# Fitting a minibinder to an Acinetobacter DUF4253 protein

A surface that mixes charged and oily groups poses a chemical problem: a binder must cover the nonpolar side chains without stranding the polar ones away from water. The target here, a DUF4253 domain-containing protein from Acinetobacter, offered such a surface, with acidic and aromatic residues side by side on helices next to a loop. All structures and binding effects described here were computed, not measured.

Target sequence: MTTALYPLCQQVFPELTQVPYPLHPHEFHQFINWANTLHSNIQYVELKEYYDNGADQCYQLQQTQVDIEQLNNRIESEVEQLFAEYADATQDEQNEIDFAEHIYAILFDYLYAVAEQHDLALLLISNENPYWMLVPDQAEQIKHLIEAFNSTFSDVELYHYV

Starting 84-residue minibinder: SYRFSRSMERALEEMTPAEREALLDLLDELEREHGDPMVVTAPGEPNAFIFFVDVNNMFKIRLVGDTLHVRNVNTGEEFEVRVQ

Modelled complex:
Amino acid sequence: MTTALYPLCQQVFPELTQVPYPLHPHEFHQFINWANTLHSNIQYVELKEYYDNGADQCYQLQQTQVDIEQLNNRIESEVEQLFAEYADATQDEQNEIDFAEHIYAILFDYLYAVAEQHDLALLLISNENPYWMLVPDQAEQIKHLIEAFNSTFSDVELYHYV
Amino acid sequence: SYRFSRSMERALEEMTPAEREALLDLLDELEREHGDPMVVTAPGEPNAFIFFVDVNNMFKIRLVGDTLHVRNVNTGEEFEVRVQ
């Protein structure tokens, strides 16, 4: 087991010092469930349900004065504009659009902007449908967390969204 | 899940019960035929919606009077569904 991931996550999410490590600490889903035991620290979003992105459940955003409803309204407006432009585009223009890439960029650019305003860093976990989290914007802590995560799990990657 | 975006929920609230039921029935039929969609409102066009499964299965839906007008974005083919 001997991974540095769990102690590092306890530094980032201090309430987790009260939570016993999972039985199978190298299993990704057990890590996610553990990290979310007391607060919603790691959010999951599906492309087709991008509006149910977890921002309204994110513990770190709840500790800010961010208007999460307004944030989500702005995200939805940008996605709607993307589809409206596509529906009126030529066939050649339509074939050039990667909707998944654009929708995720809209979503995570908005989350990044809010995080930066509140001394938080946005981290993503690469997966078919991504996970995301906000952590204190502390470069060395982030670096160590990413290194430990990526040495613990081989099928997913944690990275700093900038 | 079939939860809708905030803008879609607001659009549904502005519809009559008959209009809402007709739209939801149409969305269910399109889903059965084409797959699991994302549905968004069309900015600047009241009562217009986009049904998107992928780049090959995309429909624009407009409510005009008592009729839902459906256009396949890729083929240009159109059909109509009357509200109740």
């Amino acid at each position: 087991m001997t991974t540095a991931l769990y102690p590092l996550c306890q530094q980032v999410f201090p309430e987790l010092t009260q939570v016993p490590y999972p039985l199978h600490p190298h299993e990704f889903h057990q890590f996610i469930n553990w990290a979310n035991t007391l607060h919603s620290n790691i959010q999951y979003v599906e492309l087709k349900e991008y509006y149910d992105n977890g921002a309204d459940q994110c513990y770190q955003l709840q500790q800010t004065q961010v208007d999460i409803e307004q944030l989500n309204n702005r995200i939805e407006s940008e996605v709607e504009q993307l589809f409206a432009e596509y529906a009126d585009a030529t066939q050649d223009e339509q074939n050039e659009i990667d909707f998944a890439e654009h929708i995720y960029a809209i979503l995570f650019d908005y989350l990044y902007a809010v995080a930066e305003q509140h001394d938080l860093a946005l981290l993503l976990i690469s997966n078919e449908n991504p996970y995301w989290m906000l952590v204190p914007d502390q470069a060395e802590q982030i670096k160590h967390l990413i290194e430990a995560f990526n040495s613990t799990f081989s099928d997913v990657e944690l990275y700093h969204y900038v | 899940s079939y939860r809708f975006s905030r803008s879609m929920e607001r659009a549904l609230e502005e519809m009559t019960p008959a209009e809402r039921e007709a739209l939801l029935d149409l969305l269910d039929e399109l889903e059965r035929e084409h797959g699991d969609p994302m549905v968004v409102t069309a900015p600047g066009e009241p009562n217009a919606f986009i049904f998107f499964v992928d780049v090959n299965n995309m429909f624009k839906i407009r409510l005009v009077g008592d009729t839902l007008h459906v256009r396949n974005v890729n083929t240009g083919e159109e059909f109509e569904v009357r509200v109740q």

Initially, the binder's N-terminal loop and first helix met target Tyr51, Asn72, Glu76 and Glu80, while its strands and adjoining loops lay against target Lys48, Phe83, Ala87 and Phe99. Each design made one replacement in the parent, meaning the best binder up to that point.

## Design 1: F4L

Binder Phe4, in the N-terminal loop, only grazed target Tyr51. The predicted consequence of F4L was greatly weakened binding. Leucine grazed Tyr51 too, and binder Val40 gained packing on target Glu80, so the contacts did not explain the loss.

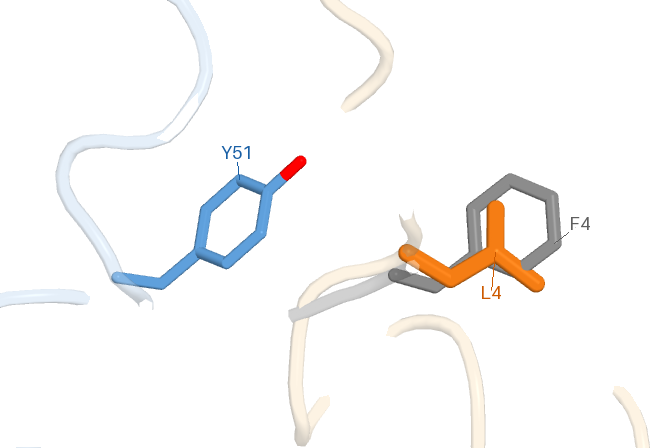
F4L beside target Tyr51, with the old side chain gray, the new one orange and target residues blue. The close-ups each come from a single predicted structure, whose polar contacts are dashed; the discussion ignores those that don't recur across predictions.

## Design 2: P43L

Binder Pro43, in a loop, rested on target Glu80, Gln81 and Ala84. Carrying P43L, the modelled complex appeared about as stable as the parent's. Leucine kept Ala84 and exchanged the other partners for target Phe83, while nearby binder contacts rearranged. Gains and losses probably cancelled, and proline stayed.

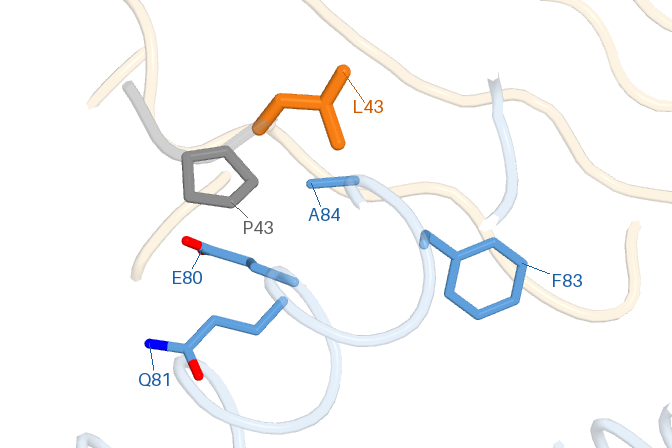
P43L with target Glu80, Gln81, Phe83 and Ala84.

## Design 3: T41V

Binder Thr41, on the first strand, hydrogen-bonded to target Glu80. T41V seemed to enhance predicted affinity, and this design became the parent. Valine hardly touched Glu80, and binder Val53 lost its backbone hydrogen bond to target Lys48, so the contacts did not account for the gain. Valine resembles threonine in shape and favors strands; perhaps the hydroxyl had never repaid the cost of leaving water.

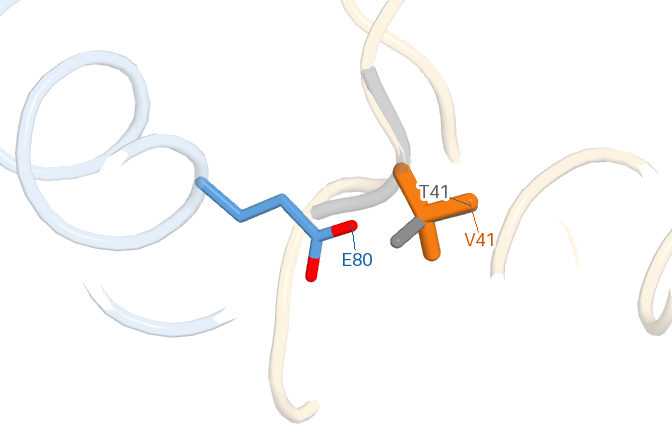
T41V beside target Glu80.

## Design 4: F4M

Binder Phe4 had only a glancing contact with target Tyr51. Under F4M, predicted binding was far worse. Methionine made the same faint contact, while elsewhere binder Asn74 gained a hydrogen bond to target Gln94 and binder Val55 lost a backbone one to target Tyr86. These shifts offered no clear explanation, and phenylalanine stayed.

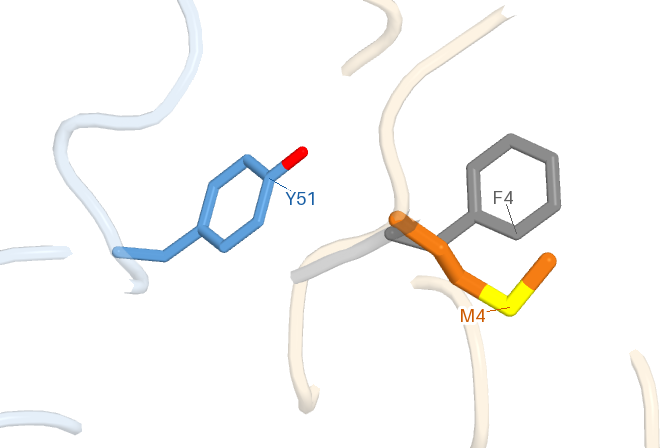
F4M beside target Tyr51.

## Design 5: V83I

Binder Val83, in the C-terminal loop, had no lasting contact with the target. Incorporating V83I was not expected to alter affinity appreciably. Isoleucine also stayed clear of the target, presumably leaving its extra carbon nothing to bind. The parent was retained.

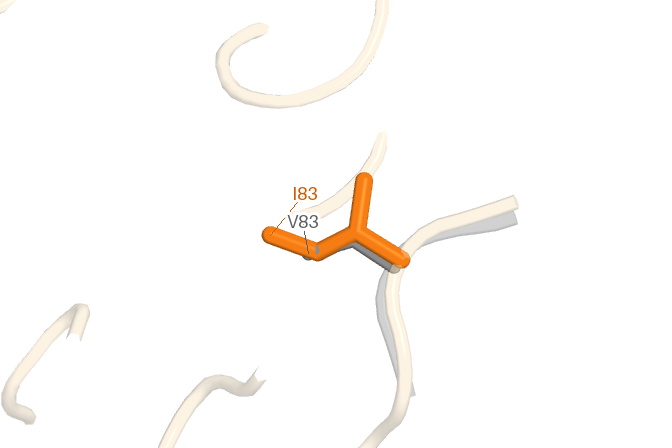
V83I, with no target residue near enough to draw.

## Design 6: K60R

Binder Lys60, on the third strand, barely reached target Asp88. The computed consequence of K60R was essentially preserved binding. Arginine formed a salt bridge with Asp88, while binder Val55 lost its backbone hydrogen bond to target Tyr86. Water competes for charged groups, so the bridge may have been worth little. Lysine stayed.

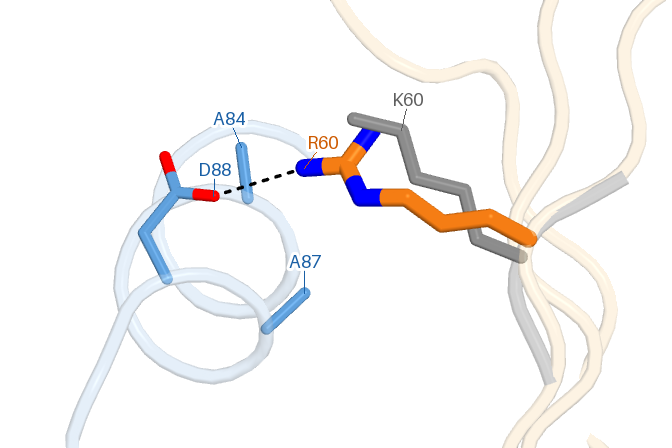
K60R with target Ala84, Ala87 and Asp88.

## Design 7: F4L

Binder Phe4, still skimming target Tyr51, was replaced with leucine again, now alongside Val41. Carrying F4L, the modelled complex appeared much less stable than the parent's. Leucine again skimmed Tyr51, and binder Arg10 gained a hydrogen bond to target Asn73. Because leucine and methionine both fared poorly without any revealing contact change, the aromatic ring may have supported the binder's own loop shape.

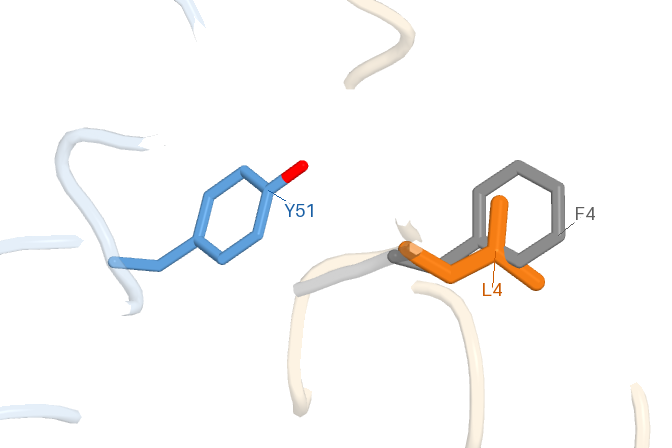
F4L in the Val41 parent, beside target Tyr51.

## Design 8: R6Y

Binder Arg6, in the first helix, hydrogen-bonded to the backbone of target Tyr51 and packed against target Asn72 and Glu76. It also held Glu76 through a salt bridge and its own backbone. R6Y seemed to diminish predicted affinity. Tyrosine kept only the backbone hydrogen bond to Glu76, suggesting that a neutral ring could not stand in for arginine's charged, hydrogen-bonding tip.

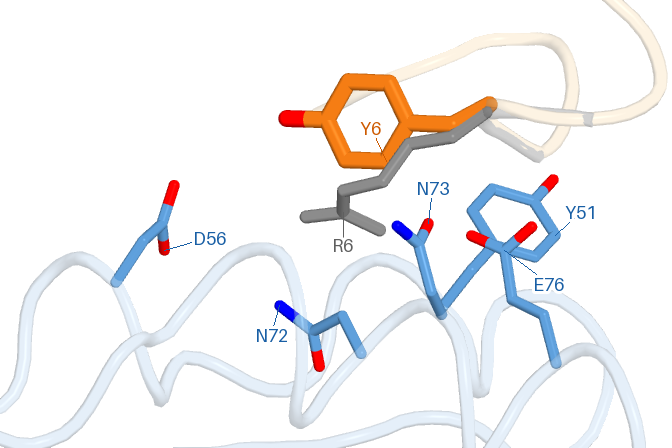
R6Y with target Tyr51, Asp56, Asn72, Asn73 and Glu76.

## Design 9: I50L

Binder Ile50, on the second strand, lay against target Phe83. Under I50L, predicted binding was practically unaffected. Leucine covered the same ring; binder Phe52 gained target Tyr86, while binder Val55 lost its contacts with target Tyr86 and Phe99. Either aliphatic shape apparently suited the spot, and isoleucine stayed.

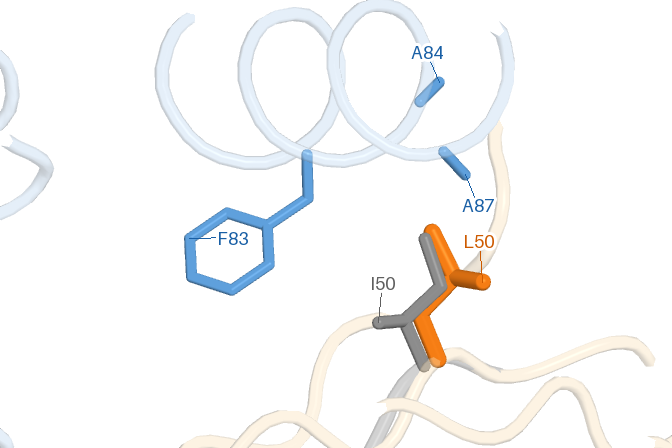
I50L with target Phe83, Ala84 and Ala87.

## Design 10: R6K

Binder Arg6 linked target Tyr51, Asn72 and Glu76. Incorporating R6K was predicted to reduce affinity sharply. Lysine retained the positive charge but scarcely touched Glu76 and lost the other partners. Together with the tyrosine result, this suggested that the site needed arginine's reach and its flat guanidinium group, which can donate hydrogen bonds in several directions.

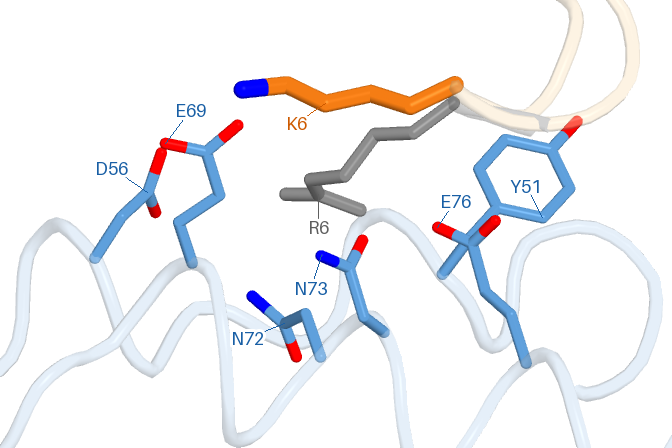
R6K with target Tyr51, Asp56, Glu69, Asn72, Asn73 and Glu76.

## Design 11: R10P

Binder Arg10, in the first helix, lightly touched target Asn73. The predicted consequence of R10P was severely weakened binding. Proline made no steady target contact. Binder Arg3 and Arg6 lost their hydrogen bonds to target Tyr51, although Phe4 and Ser5 formed new ones with target Tyr51 and Glu76, respectively. Proline lacks the backbone NH that a helix uses, so it probably distorted the segment presenting Arg6.

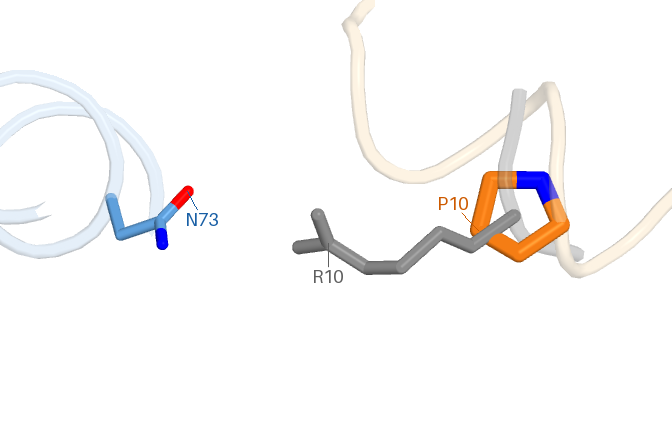
R10P beside target Asn73.

## Design 12: I50R

Binder Ile50 sat against the ring of target Phe83. Carrying I50R, the modelled complex appeared far less stable than the parent's. Arginine still packed on Phe83, but binder Arg6 lost its hydrogen bond to the target Tyr51 backbone. Since leucine had been tolerated, the likely cost was placing a long, charged side chain in nonpolar surroundings.

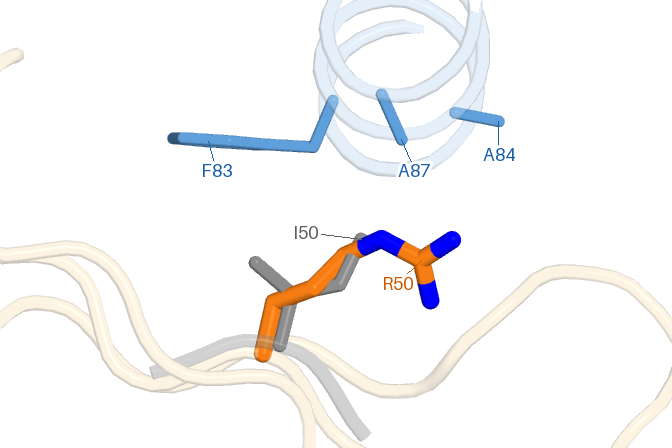
I50R with target Phe83, Ala84 and Ala87.

## Design 13: V40M

Binder Val40, on the first strand, packed against target Phe83. V40M seemed to enhance predicted affinity, and this design became the parent. Methionine reached both Phe83 and target Glu80. In addition, binder Met58 settled onto Phe83, and binder Lys60 formed a salt bridge with target Asp88. The longer, flexible side chain probably filled space along the target helix that valine had left open.

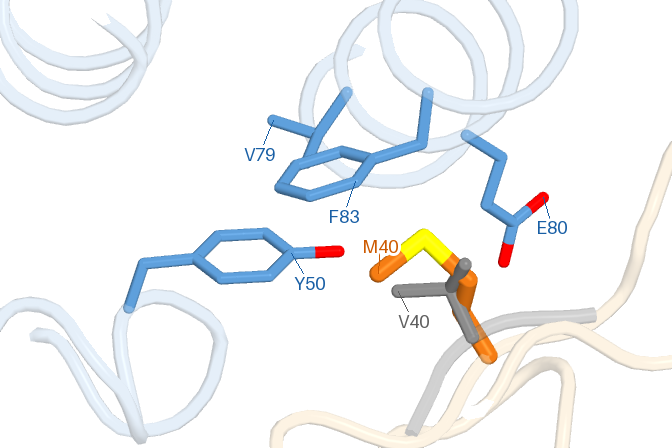
V40M with target Tyr50, Val79, Glu80 and Phe83.

## Design 14: M58N

Binder Met58, on the third strand, covered target Phe83, Tyr86 and Ala87. Under M58N, predicted binding was much worse. Asparagine lost Phe83 and merely brushed target Tyr86, Ala87 and Gln94. Binder Val55 shifted off target Phe99, and the Lys60 salt bridge disappeared. A short, polar amide was probably a poor cover for this hydrophobic patch.

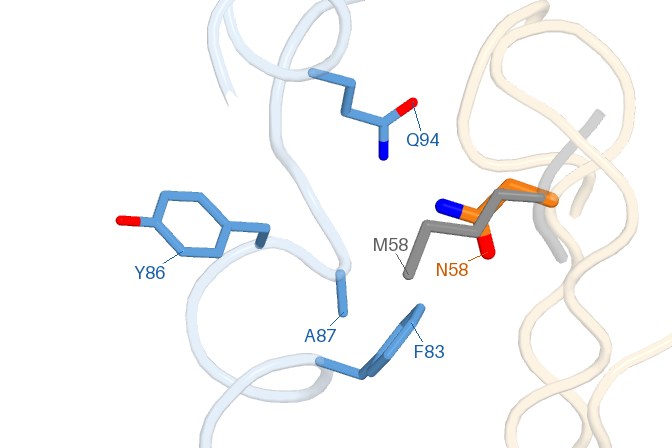
M58N with target Phe83, Tyr86, Ala87 and Gln94.

## Design 15: F52Y

Binder Phe52, on the second strand, packed against target Phe83 and Phe99. Incorporating F52Y was expected to leave affinity about the same. Tyrosine kept both partners, and binder Arg71 and Asn74 gained hydrogen bonds to target Ala87 and Gln91, respectively, without evident benefit. The shared ring presumably did the work, and phenylalanine stayed.

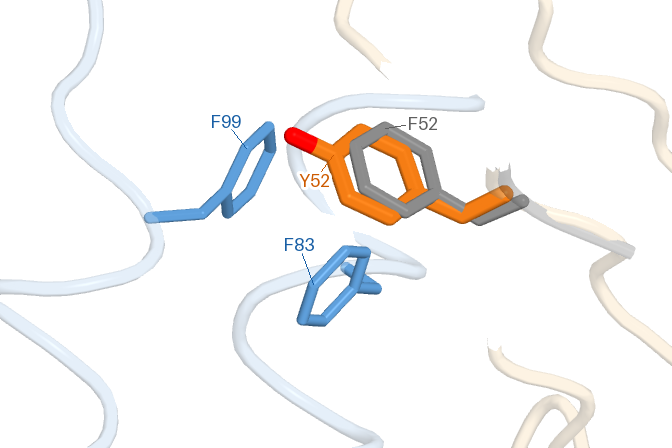
F52Y with target Phe83 and Phe99.

## Design 16: S7E

Binder Ser7, in the first helix, hydrogen-bonded to target Glu76 and Glu80, with its backbone also engaging Glu76. S7E seemed to diminish predicted affinity greatly. Glutamate lost those bonds and put a negative charge close to Glu80. Trading a small hydrogen-bond donor for a repelling carboxylate was the likely cause.

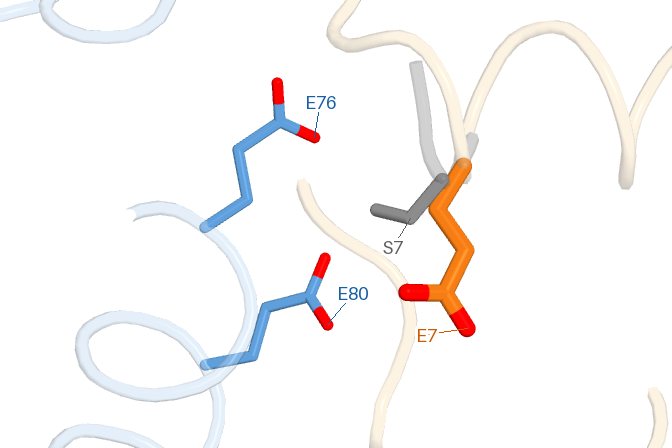
S7E with target Glu76 and Glu80.

## Design 17: P43I

In this parent, binder Pro43 touched target Glu80 and Ala84. Under P43I, predicted binding was far worse. Isoleucine packed on target Phe83 and Ala84, while binder Ser7 lost a hydrogen bond to target Glu76, and binder Asp36 and Met38 lost contacts with target Lys48. Leucine had reached the same partners without penalty, so isoleucine's branching next to the backbone may have strained the loop. However, the parents differed, which left that explanation uncertain.

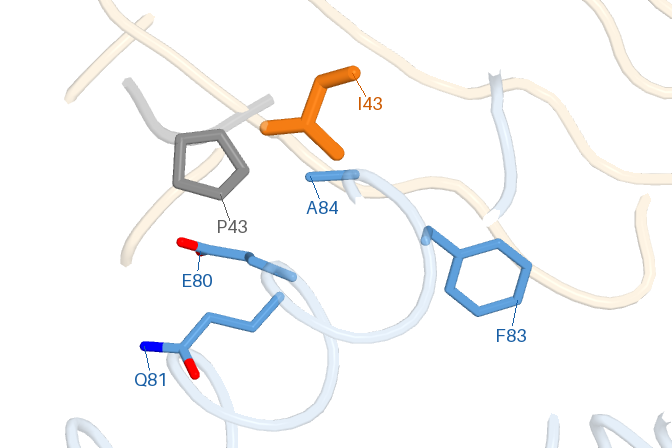
P43I with target Glu80, Gln81, Phe83 and Ala84.

## Design 18: V73G

Binder Val73, in a loop, rested on target Ala87. Incorporating V73G was predicted to reduce affinity substantially. Glycine made no lasting contact, and binder Val55 and Met58 came off target Phe99 and Phe83, respectively. Removing the side chain probably left a gap and loosened the neighboring packing.

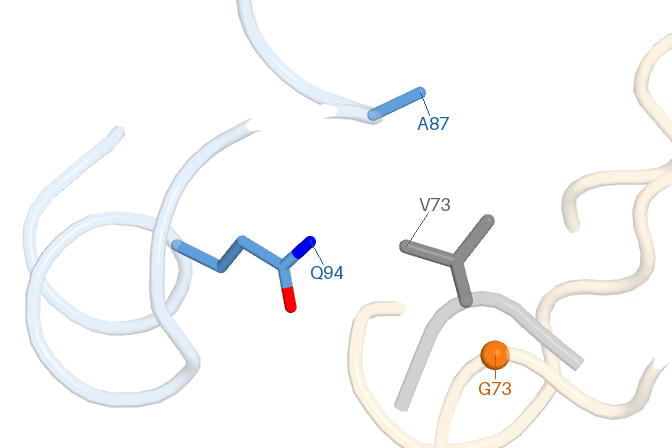
V73G with target Ala87 and Gln94.

## What the predictions favor against this target

The best binder was design 13, carrying T41V and V40M. It was predicted to bind far better than the starting design, with a confidently modelled interface.

Final sequence: SYRFSRSMERALEEMTPAEREALLDLLDELEREHGDPMVMVAPGEPNAFIFFVDVNNMFKIRLVGDTLHVRNVNTGEEFEVRVQ

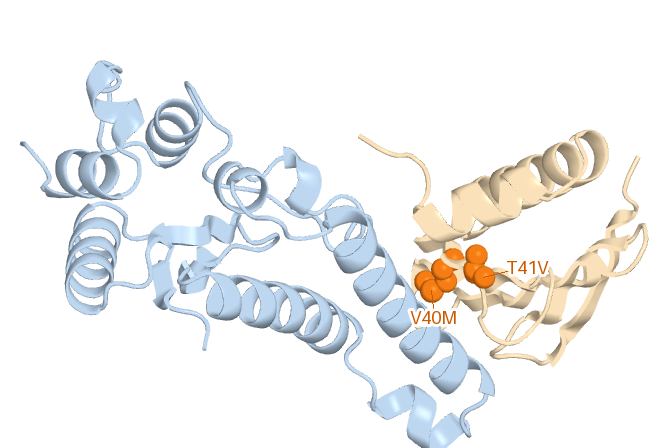
The final complex, with the target pale blue, the binder pale orange and the side chains changed from the start as orange spheres.

The predictions favored nonpolar cover around target Phe83, Tyr86, Ala87 and Phe99. On the binder, that meant methionine at 40 and 58, isoleucine or leucine at 50, phenylalanine or tyrosine at 52, and valine at 73. Valine was preferred to threonine at 41. Met38 and Val55 also packed in this region but were never varied.

At the acidic patch around target Glu76 and Glu80, the models favored arginine at binder position 6 and a small hydrogen-bond donor, serine, at 7, both on an undisturbed helix. Phenylalanine at 4 mattered despite its faint contact, whereas a salt bridge from Arg60 brought no clear gain.

The predictions argued against a negative charge at binder position 7, lysine or tyrosine at 6, proline at 10, and leucine or methionine at 4. Around the hydrophobic patch, they disfavored isoleucine at 43, a charged side chain at 50, a short polar one at 58, and glycine at 73.